Scientist: What is the target?

Colleague: A porin from an unclassified Vibrio, possibly just one domain of it. The site spans a broad face of its strands, mixing aromatic and charged side chains, and includes exposed strand edges.

Scientist: The target sequence is MSRGGLDNNFWQSSAIKYQLELGKSWVKAQYNLAENNENAELFELYVGSSYDALSLHIGGASMSDKTAGDIDSTYFEATAEYALTDKGVVGITYAYNKDKNKVNSTKEESDGFHLGAKYKVASKTSVYGGAQFINGKKEAADITNLYLGAEYMFAKWARTYVEYNFNDTDGQDDVNNLAIGARVYW

The starting minibinder, 67 residues long, is MRRFRSLFSYAFQDVDDFFSDFDDFPEGYPFELRIVIILSPNRLKFYILFKNKFFTVYLKFEIYLSV

The two are predicted to dock like this:
């Protein structure tokens, strides 16, 4: 039987962020510092553009993490989003991930498709949801992840949401999660 | 280890200190606080993120629930 308890974790990370907008196109890059190997070293690069209701982007990331092992990660995504009106958007992403544990020379490799939609049902309220279908390769398990939520924008500087998540990972018990959150700006 | 972005999910974005966030800060509001509570089968998780243009401070608490 498990017992009640408290566990905590605190850290800081520093990043250099670059964002450029050129008309209908954009570039975003980010570099996260390893800080004497207390954090992962991470580089991201994304480029995108939009035409009428359609928005497209591709990008990826490269990580070197020496905090709890020696793991290199590569990530790629390609996303299309389509505005259904001034109230709704749907999207699809293809993504690929590869992790190499250099301590034991194992690899986890997977790719998948992610679907999502968001719709404004009232002046300050939107509902959203999506699914991820991830195929594992080599030593990685297949994953199905579903989520559904709603957000309320009290003001441009404050919003809250509730979100349900279901995760099915082959070889593991299914997991149901309920999240409540907020963002505050100043 | 295998990490994937989600589309439009607040909870995935707000607990993820790894991938770039595509959402812009509201104009004139350079600071952001995120607070998330996640209820799982035998634990309760709290996430607090403070962000601006140059850094993120991340704090996670887990409470293990008794059976």
């Amino acid at each position: 039987m498990s017992r009640g308890g408290l566990d905590n974790n605190f850290w800081q990370s520093s990043a250099i962020k670059y964002q450029l907008e050129l008309g209908k196109s954009w570039v975003k890059a980010q570099y996260n510092l390893a800080e004497n190997n207390e954090n992962a070293e991470l580089f991201e690069l994304y480029v995108g553009s939009s035409y009428d209701a359609l928005s497209l982007h591709i990008g990826g990331a490269s990580m070197s993490d020496k905090t709890a092992g020696d793991i290199d990660s590569t990530y790629f995504e390609a996303t299309a989003e389509y505005a259904l009106t001034d109230k709704g958007v749907v999207g699809i992403t293809y993504a690929y991930n590869k992790d190499k544990n250099k301590v034991n020379s194992t690899k986890e490799e997977s790719d998948g498709f992610h679907l999502g939609a968001k719709y404004k049902v009232a002046s300050k309220t939107s509902v959203y949801g999506g699914a991820q279908f991830i195929n594992g390769k080599k030593e990685a398990a297949d994953i199905t992840n579903l989520y559904l939520g709603a957000e309320y924008m009290f003001a441009k500087w404050a919003r809250t949401y509730v979100e349900y998540n279901f995760n099915d990972t082959d070889g593991q018990d299914d997991v149901n999660n309920l999240a409540i959150g907020a963002r505050v700006y100043w | 280890m295998r990490r994937f972005r989600s589309l439009f999910s607040y909870a995935f974005q707000d607990v993820d200190d790894f991938f770039s966030d595509f959402d812009d800060f509201p104009e004139g509001y350079p600071f952001e606080l995120r607070i998330v509570i996640i209820l799982s089968p035998n634990r309760l998780k709290f996430y607090i993120l403070f962000k601006n243009k140059f850094f993120t401070v991340y704090l996670k608490f887990e409470i293990y629930l008794s059976v």

I'll name changes in the binder, and the residues they touch are the target's unless we say otherwise.

Colleague: All structures and outcomes here are computed predictions about the interface, not measurements.

Scientist: First comes Glu32→Asp + Lys60→Ile. Glu32 salt-bridges Arg183 and hydrogen-bonds to Tyr185, while Lys60 pairs its backbone with Asn9. Harmful or helpful?

Colleague: Very harmful, the prediction suggests. No reliable binding arrangement emerges. The shorter aspartate may fall short of its partners, but either change could be responsible.

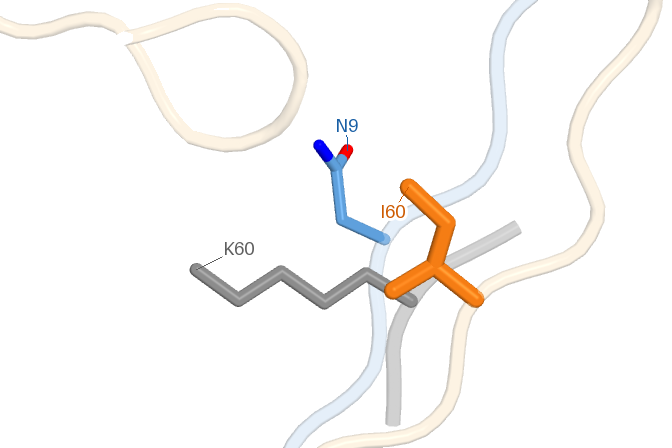
Lys60→Ile, laid onto the earlier pose beside target Asn9, with the old side chain gray, the new one orange and target residues blue. These views use one predicted model apiece and draw its polar contacts as dashes; the text goes by what most predictions agree on, which may be fewer bonds.

Scientist: In Pro41→Val + Ile63→Leu, Pro41 grazes Val175 and Asn176, and Ile63 grazes Gly5 and Leu6. Where does this candidate stand against the working design?

Colleague: About level, as modelled. Both replacements stay peripheral, which probably explains it.

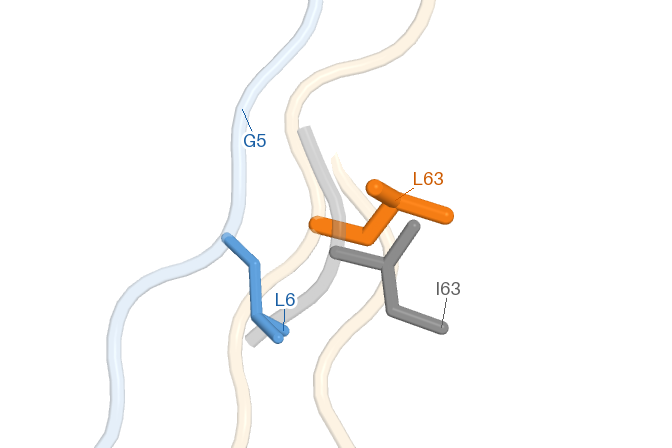
Ile63→Leu near target Gly5 and Leu6.

Scientist: Take Tyr10→Gln + Phe31→Met. Helical Tyr10 packs against Tyr128, Tyr161 and Arg183 and hydrogen-bonds to Glu151 and Arg159. Phe31 pairs with Trp186. Does this damage binding?

Colleague: It does; predicted binding suffers. Met31 preserves the pairing, but Gln10 loses Glu151 and Arg159. A polar amide may fill this partly aromatic pocket poorly.

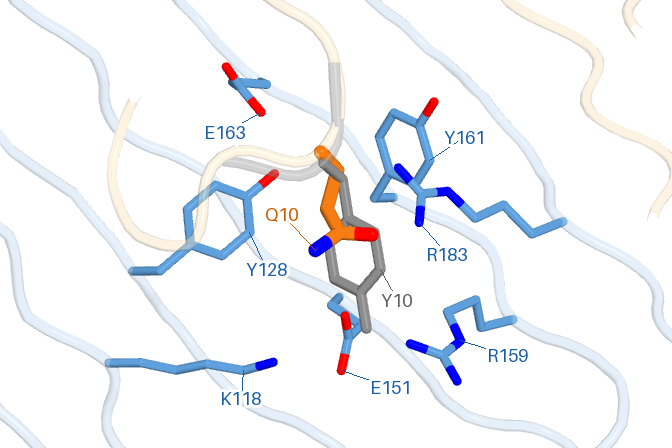
Tyr10→Gln among target Tyr128, Glu151, Arg159 and Tyr161.

Scientist: Consider Tyr10→Phe + Ala11→Glu + Asp14→Asn + Tyr64→Phe. Tyr10 fills that pocket, Ala11 touches Glu163, Asp14 salt-bridges Arg183, and Tyr64 pairs with Gly5. Would this improve, impair or maintain binding?

Colleague: It is predicted to impair it. The binder shifts, Phe10 and Glu11 lose steady contact, and Asn14 lies against Ile143. Placing an acid near Glu163 while removing the one beside Arg183 plausibly spoils the charge matching.

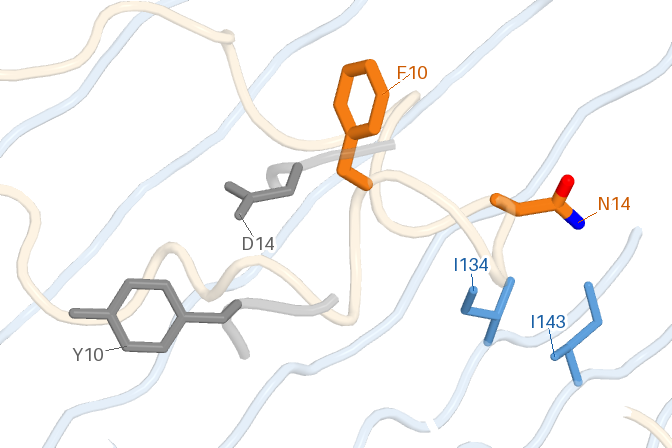
Tyr10→Phe and Asp14→Asn near target Ile134 and Ile143, with the old binder laid onto the new pose.

Scientist: Now Phe18→His + Arg34→Lys + Val36→Phe + Leu59→Phe. Phe18 rests on Leu42 and Met63, Arg34 sits by Arg183, Val36 skims Tyr161, and Leu59 touches Phe10. Is stronger binding predicted?

Colleague: No, it is predicted to be weaker. Phe59 adds Gln12 and Phe36 remains marginal, but Lys34 still puts positive charge beside Arg183. His18 loses its contacts, perhaps being too polar for that greasy patch.

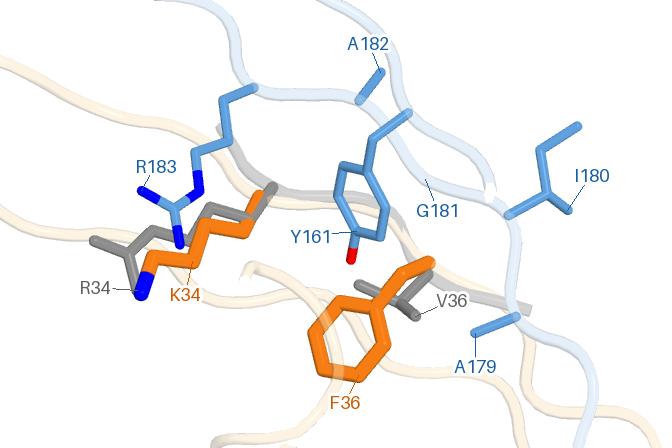
Arg34→Lys and Val36→Phe near target Tyr161, Gly181 and Arg183.

Scientist: What about Ser6→Val + Phe22→Glu + Glu62→Asp + Ser66→Val? Ser6 brushes Tyr147, Phe22 lies on Lys28, Tyr46 and His57, Glu62 pairs with Asp7 despite their like charges, and Ser66 hydrogen-bonds to Gly4. Helpful or harmful?

Colleague: Neither, by prediction. Val6 packs against His114 and Tyr147, and Glu22 salt-bridges Lys17, while Asp62 and Val66 largely disengage. Gains and losses may cancel.

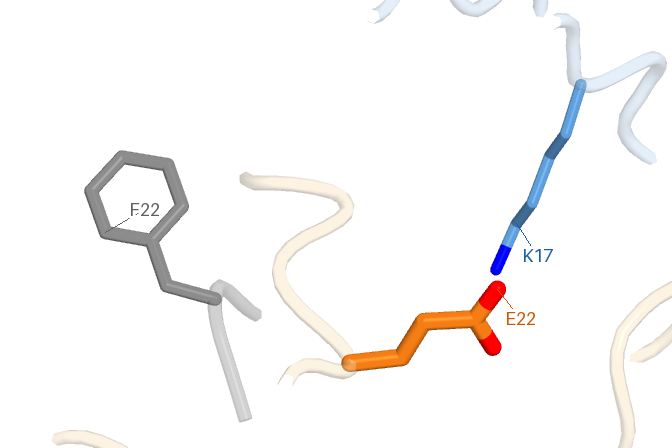
Phe22→Glu beside target Lys17, with the old binder laid onto the new pose.

Scientist: Next is Phe12→Gln + Arg34→Ser + Ile63→Leu + Ser66→Lys. Phe12 grazes Glu163, Arg34 neighbors Arg183, Ile63 skims Leu6, and Ser66 touches Arg3 and Gly4. Where does it stand?

Colleague: Ahead in predicted binding, so it becomes the working design. Ser34 touches Arg183 without bringing a positive charge, while the other replacements make little contact. Relieved repulsion is a plausible reason, though no change is isolated.

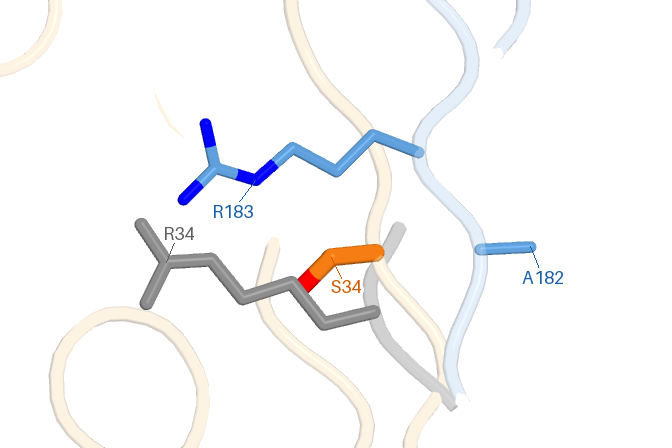
Arg34→Ser beside target Ala182 and Arg183.

Scientist: On that background, take Ser20→Phe + Phe31→Asn. Ser20, in a loop, hydrogen-bonds to Glu44 and touches Tyr46. Phe31 pairs with Trp186. Is binding damaged?

Colleague: It isn't; predicted binding improves, and both changes carry forward. Phe20 keeps the backbone bond to Glu44 and spreads across Lys17, Gln19, Lys28, Ala29 and Tyr46, where long side chains offer a ring nonpolar surface. Asn31 adds a hydrogen bond to Trp186's backbone. Either or both could explain the gain.

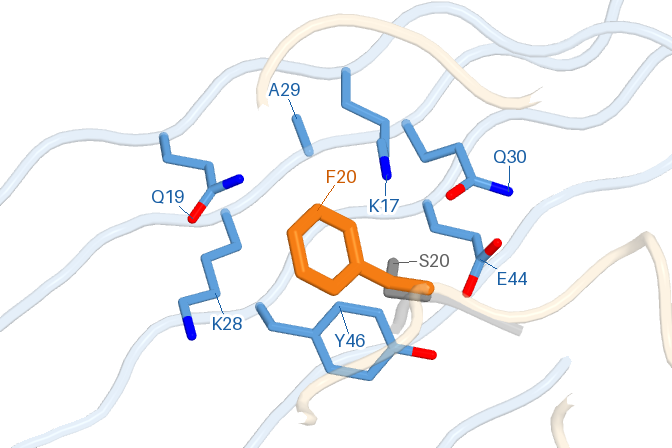
Ser20→Phe among target Lys17, Gln19, Lys28, Glu44 and Tyr46.

Scientist: Then Tyr10→Gln + Phe22→Val + Ser34→Trp + Val36→Tyr. Tyr10 now also bonds to Lys118, Phe22 covers Trp26, Lys28 and Tyr46, and Ser34 and Val36 make only glancing contact. What's your estimate?

Colleague: Modelled binding is greatly impaired. Trp34 hydrogen-bonds to Tyr161 and Tyr36 stays marginal, but Gln10 loses Lys118, Glu151 and Arg159, and Val22 keeps just a backbone bond to Lys28. The binder's Arg2 also loses hydrogen bonds. Giving up both rings' packing may contribute.

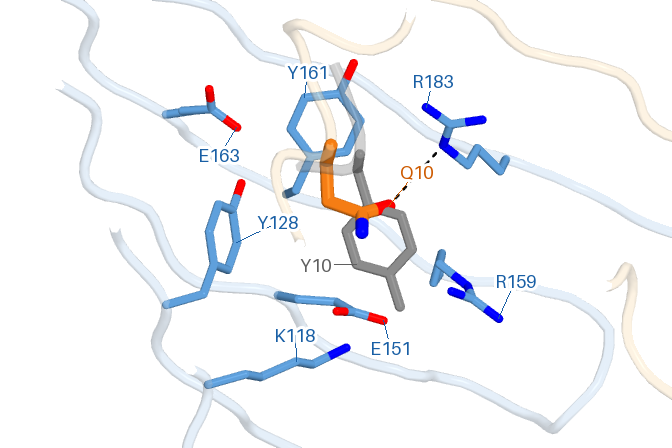
Tyr10→Gln among target Lys118, Tyr128, Glu151, Arg159 and Arg183.

Scientist: In Pro30→Glu + Tyr58→Phe, Pro30 brushes Trp186 and Tyr58 pairs its backbone with Ser13. Does this bind more strongly?

Colleague: No, it is expected to bind more weakly. Glu30 gains backbone pairing with Trp186, and Phe58 pairs with Trp11 instead, suggesting a slipped strand. The binder's Asp17 loses bonds to Ser13 and Asn32, but the contacts give no clear cause.

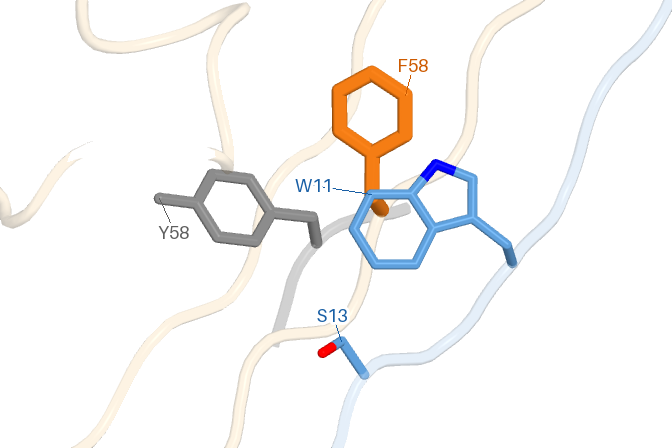
Tyr58→Phe near target Trp11 and Ser13.

Scientist: Consider Ala11→Val + Asn52→Ile + Phe55→Leu + Tyr58→Phe. Ala11 nestles against Tyr161 and Glu163, Asn52 bonds to Lys17, Phe55 touches Ile16, and Tyr58 pairs with Ser13. Harmful or helpful?

Colleague: Harmful, as computed. Leu55 and Phe58 keep their partners, but Ile52 disengages and Val11 loses Tyr161. A branched side chain may fit that helix position poorly.

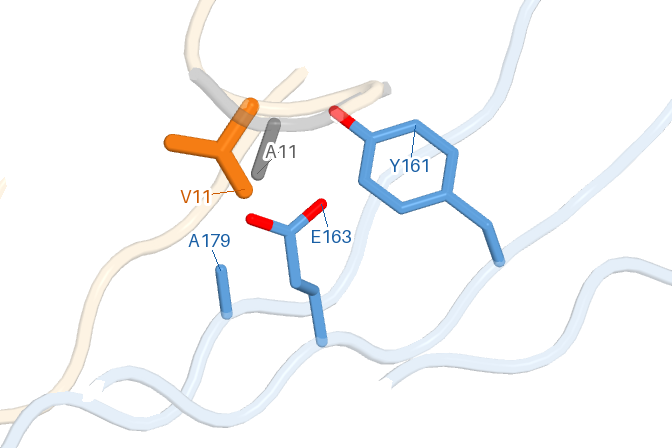
Ala11→Val near target Tyr161 and Glu163.

Scientist: In Leu7→Met + Tyr29→Phe, Leu7 lies over Gly91, Ile92, His114, Leu115 and Gly116, and Tyr29 against Trp157, Tyr185 and Trp186. Where does this one stand?

Colleague: Level with the working design in the predictions. Both keep those contacts, and Phe29 adds Lys156. Hydrophobic bulk seems to matter here more than exact shape.

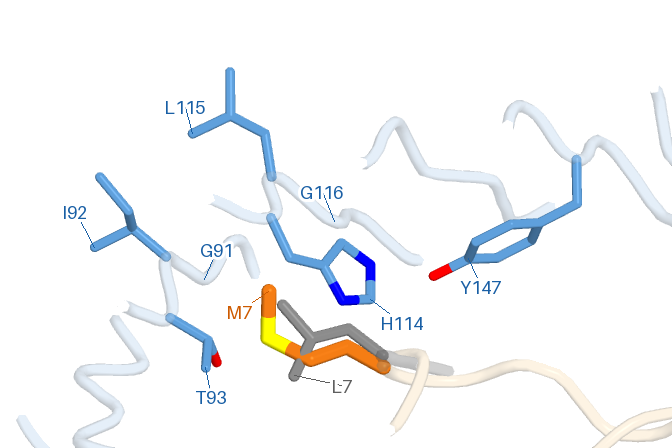
Leu7→Met over target Gly91, His114 and Gly116.

Scientist: Now Arg2→Lys + Phe4→Leu + Asp17→Gln + Ile37→Met. Arg2 bonds to Asp99, Glu108, Ser110 and Ala141, and Phe4 lies among Tyr75, Ala95, His114 and Ile134. Asp17 bonds to Ser13 and Asn32, and Ile37 pairs with Ile180. Does binding suffer?

Colleague: It does, in the model. Gln17 and Met37 retain their bonds, but Lys2 merely grazes Asp99, and Leu4 moves toward Gln132, Ile134 and Asn145. Arginine's forked tip and phenylalanine's broad ring probably anchor this loop better.

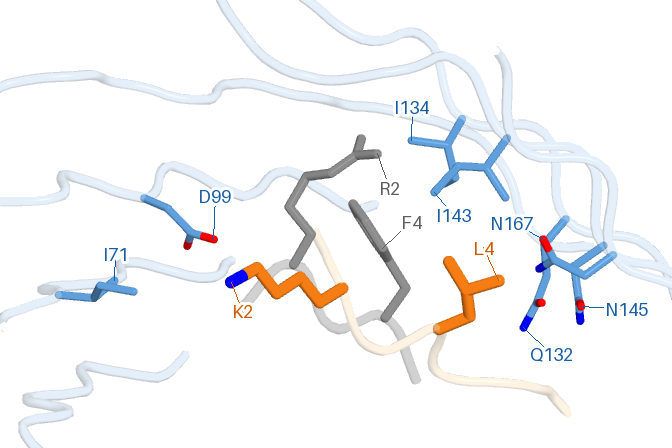
Arg2→Lys and Phe4→Leu near target Asp99, Gln132, Ile134 and Asn145.

Scientist: Take Met1→His + Tyr10→Leu + Ile35→Tyr + Leu63→Arg. Met1 and Leu63 are peripheral, Tyr10 occupies its pocket, and Ile35 pairs with Ala182. What would you expect?

Colleague: Predicted binding is maintained. His1 touches Ile71, Tyr35 keeps the pairing, and Arg63 has no steady partner. Leu10 gives up the hydroxyl's bonds yet packs against Tyr128, Glu151 and Tyr161, so nonpolar filling may suffice.

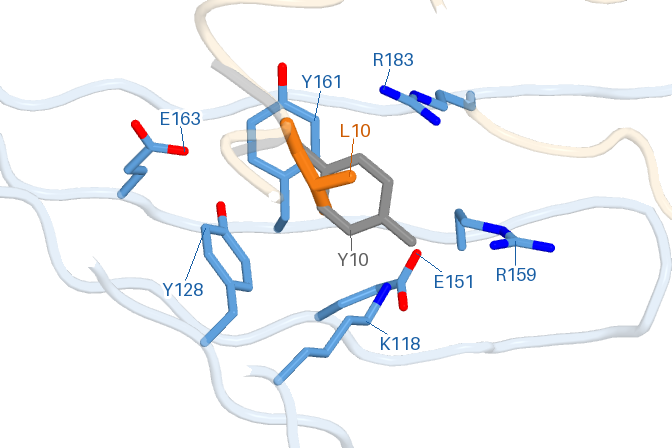
Tyr10→Leu among target Tyr128, Glu151 and Tyr161.

Scientist: In Phe25→Tyr + Tyr29→Trp + Lys53→Ser + Phe61→His, Phe25 and Tyr29 both touch Tyr185, Lys53's backbone bonds to Gln19, and Phe61 rests on Phe10. Is stronger binding predicted?

Colleague: No, far weaker binding is predicted. Tyr25 and Trp29 keep their partners, but Ser53 loses Gln19 and His61 moves to Leu6 and Asn8. The strand pairing seems to slip, though that doesn't clearly explain so large a drop.

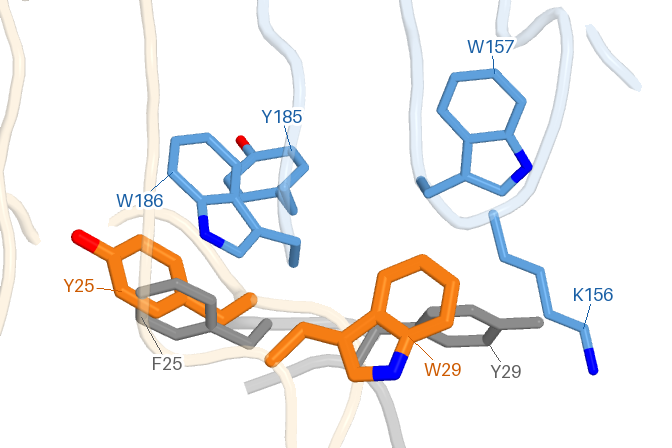
Tyr29→Trp and Phe25→Tyr near target Lys156, Trp157, Tyr185 and Trp186.

Scientist: Which design is best overall?

Colleague: The one carrying Phe12→Gln + Ser20→Phe + Phe31→Asn + Arg34→Ser + Ile63→Leu + Ser66→Lys. It is predicted to bind far better than the start, with a confidently modelled interface.

Its sequence is MRRFRSLFSYAQQDVDDFFFDFDDFPEGYPNELSIVIILSPNRLKFYILFKNKFFTVYLKFELYLKV

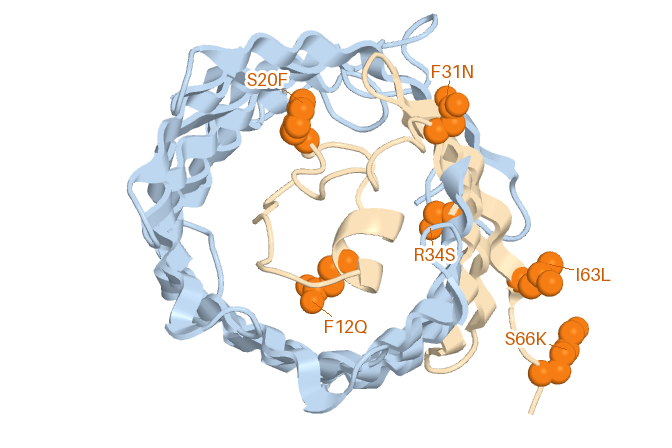
The whole final complex, with the target pale blue, the binder pale orange and side chains that differ from the start as orange spheres.

Scientist: So what does this target want from a binder?

Colleague: The predictions favor binder strands that pair along both target edges, around Trp11 to Lys17 and Leu178 to Trp186, with loops and a helix covering the face. On the binder, they favor arginine at 2, phenylalanine at 4, 18 and 20, leucine or methionine at 7, tyrosine or leucine at 10, alanine at 11, and tyrosine or phenylalanine at 29. Acids at 14 and 32 suit the target's Arg183, as does a small neutral residue at 34.

They disfavor glutamine at 10, positive charge at 34, an acid beside the target's Glu163, and changes that shift the strand pairing. Because the changes come in groups, each single-position preference remains an inference.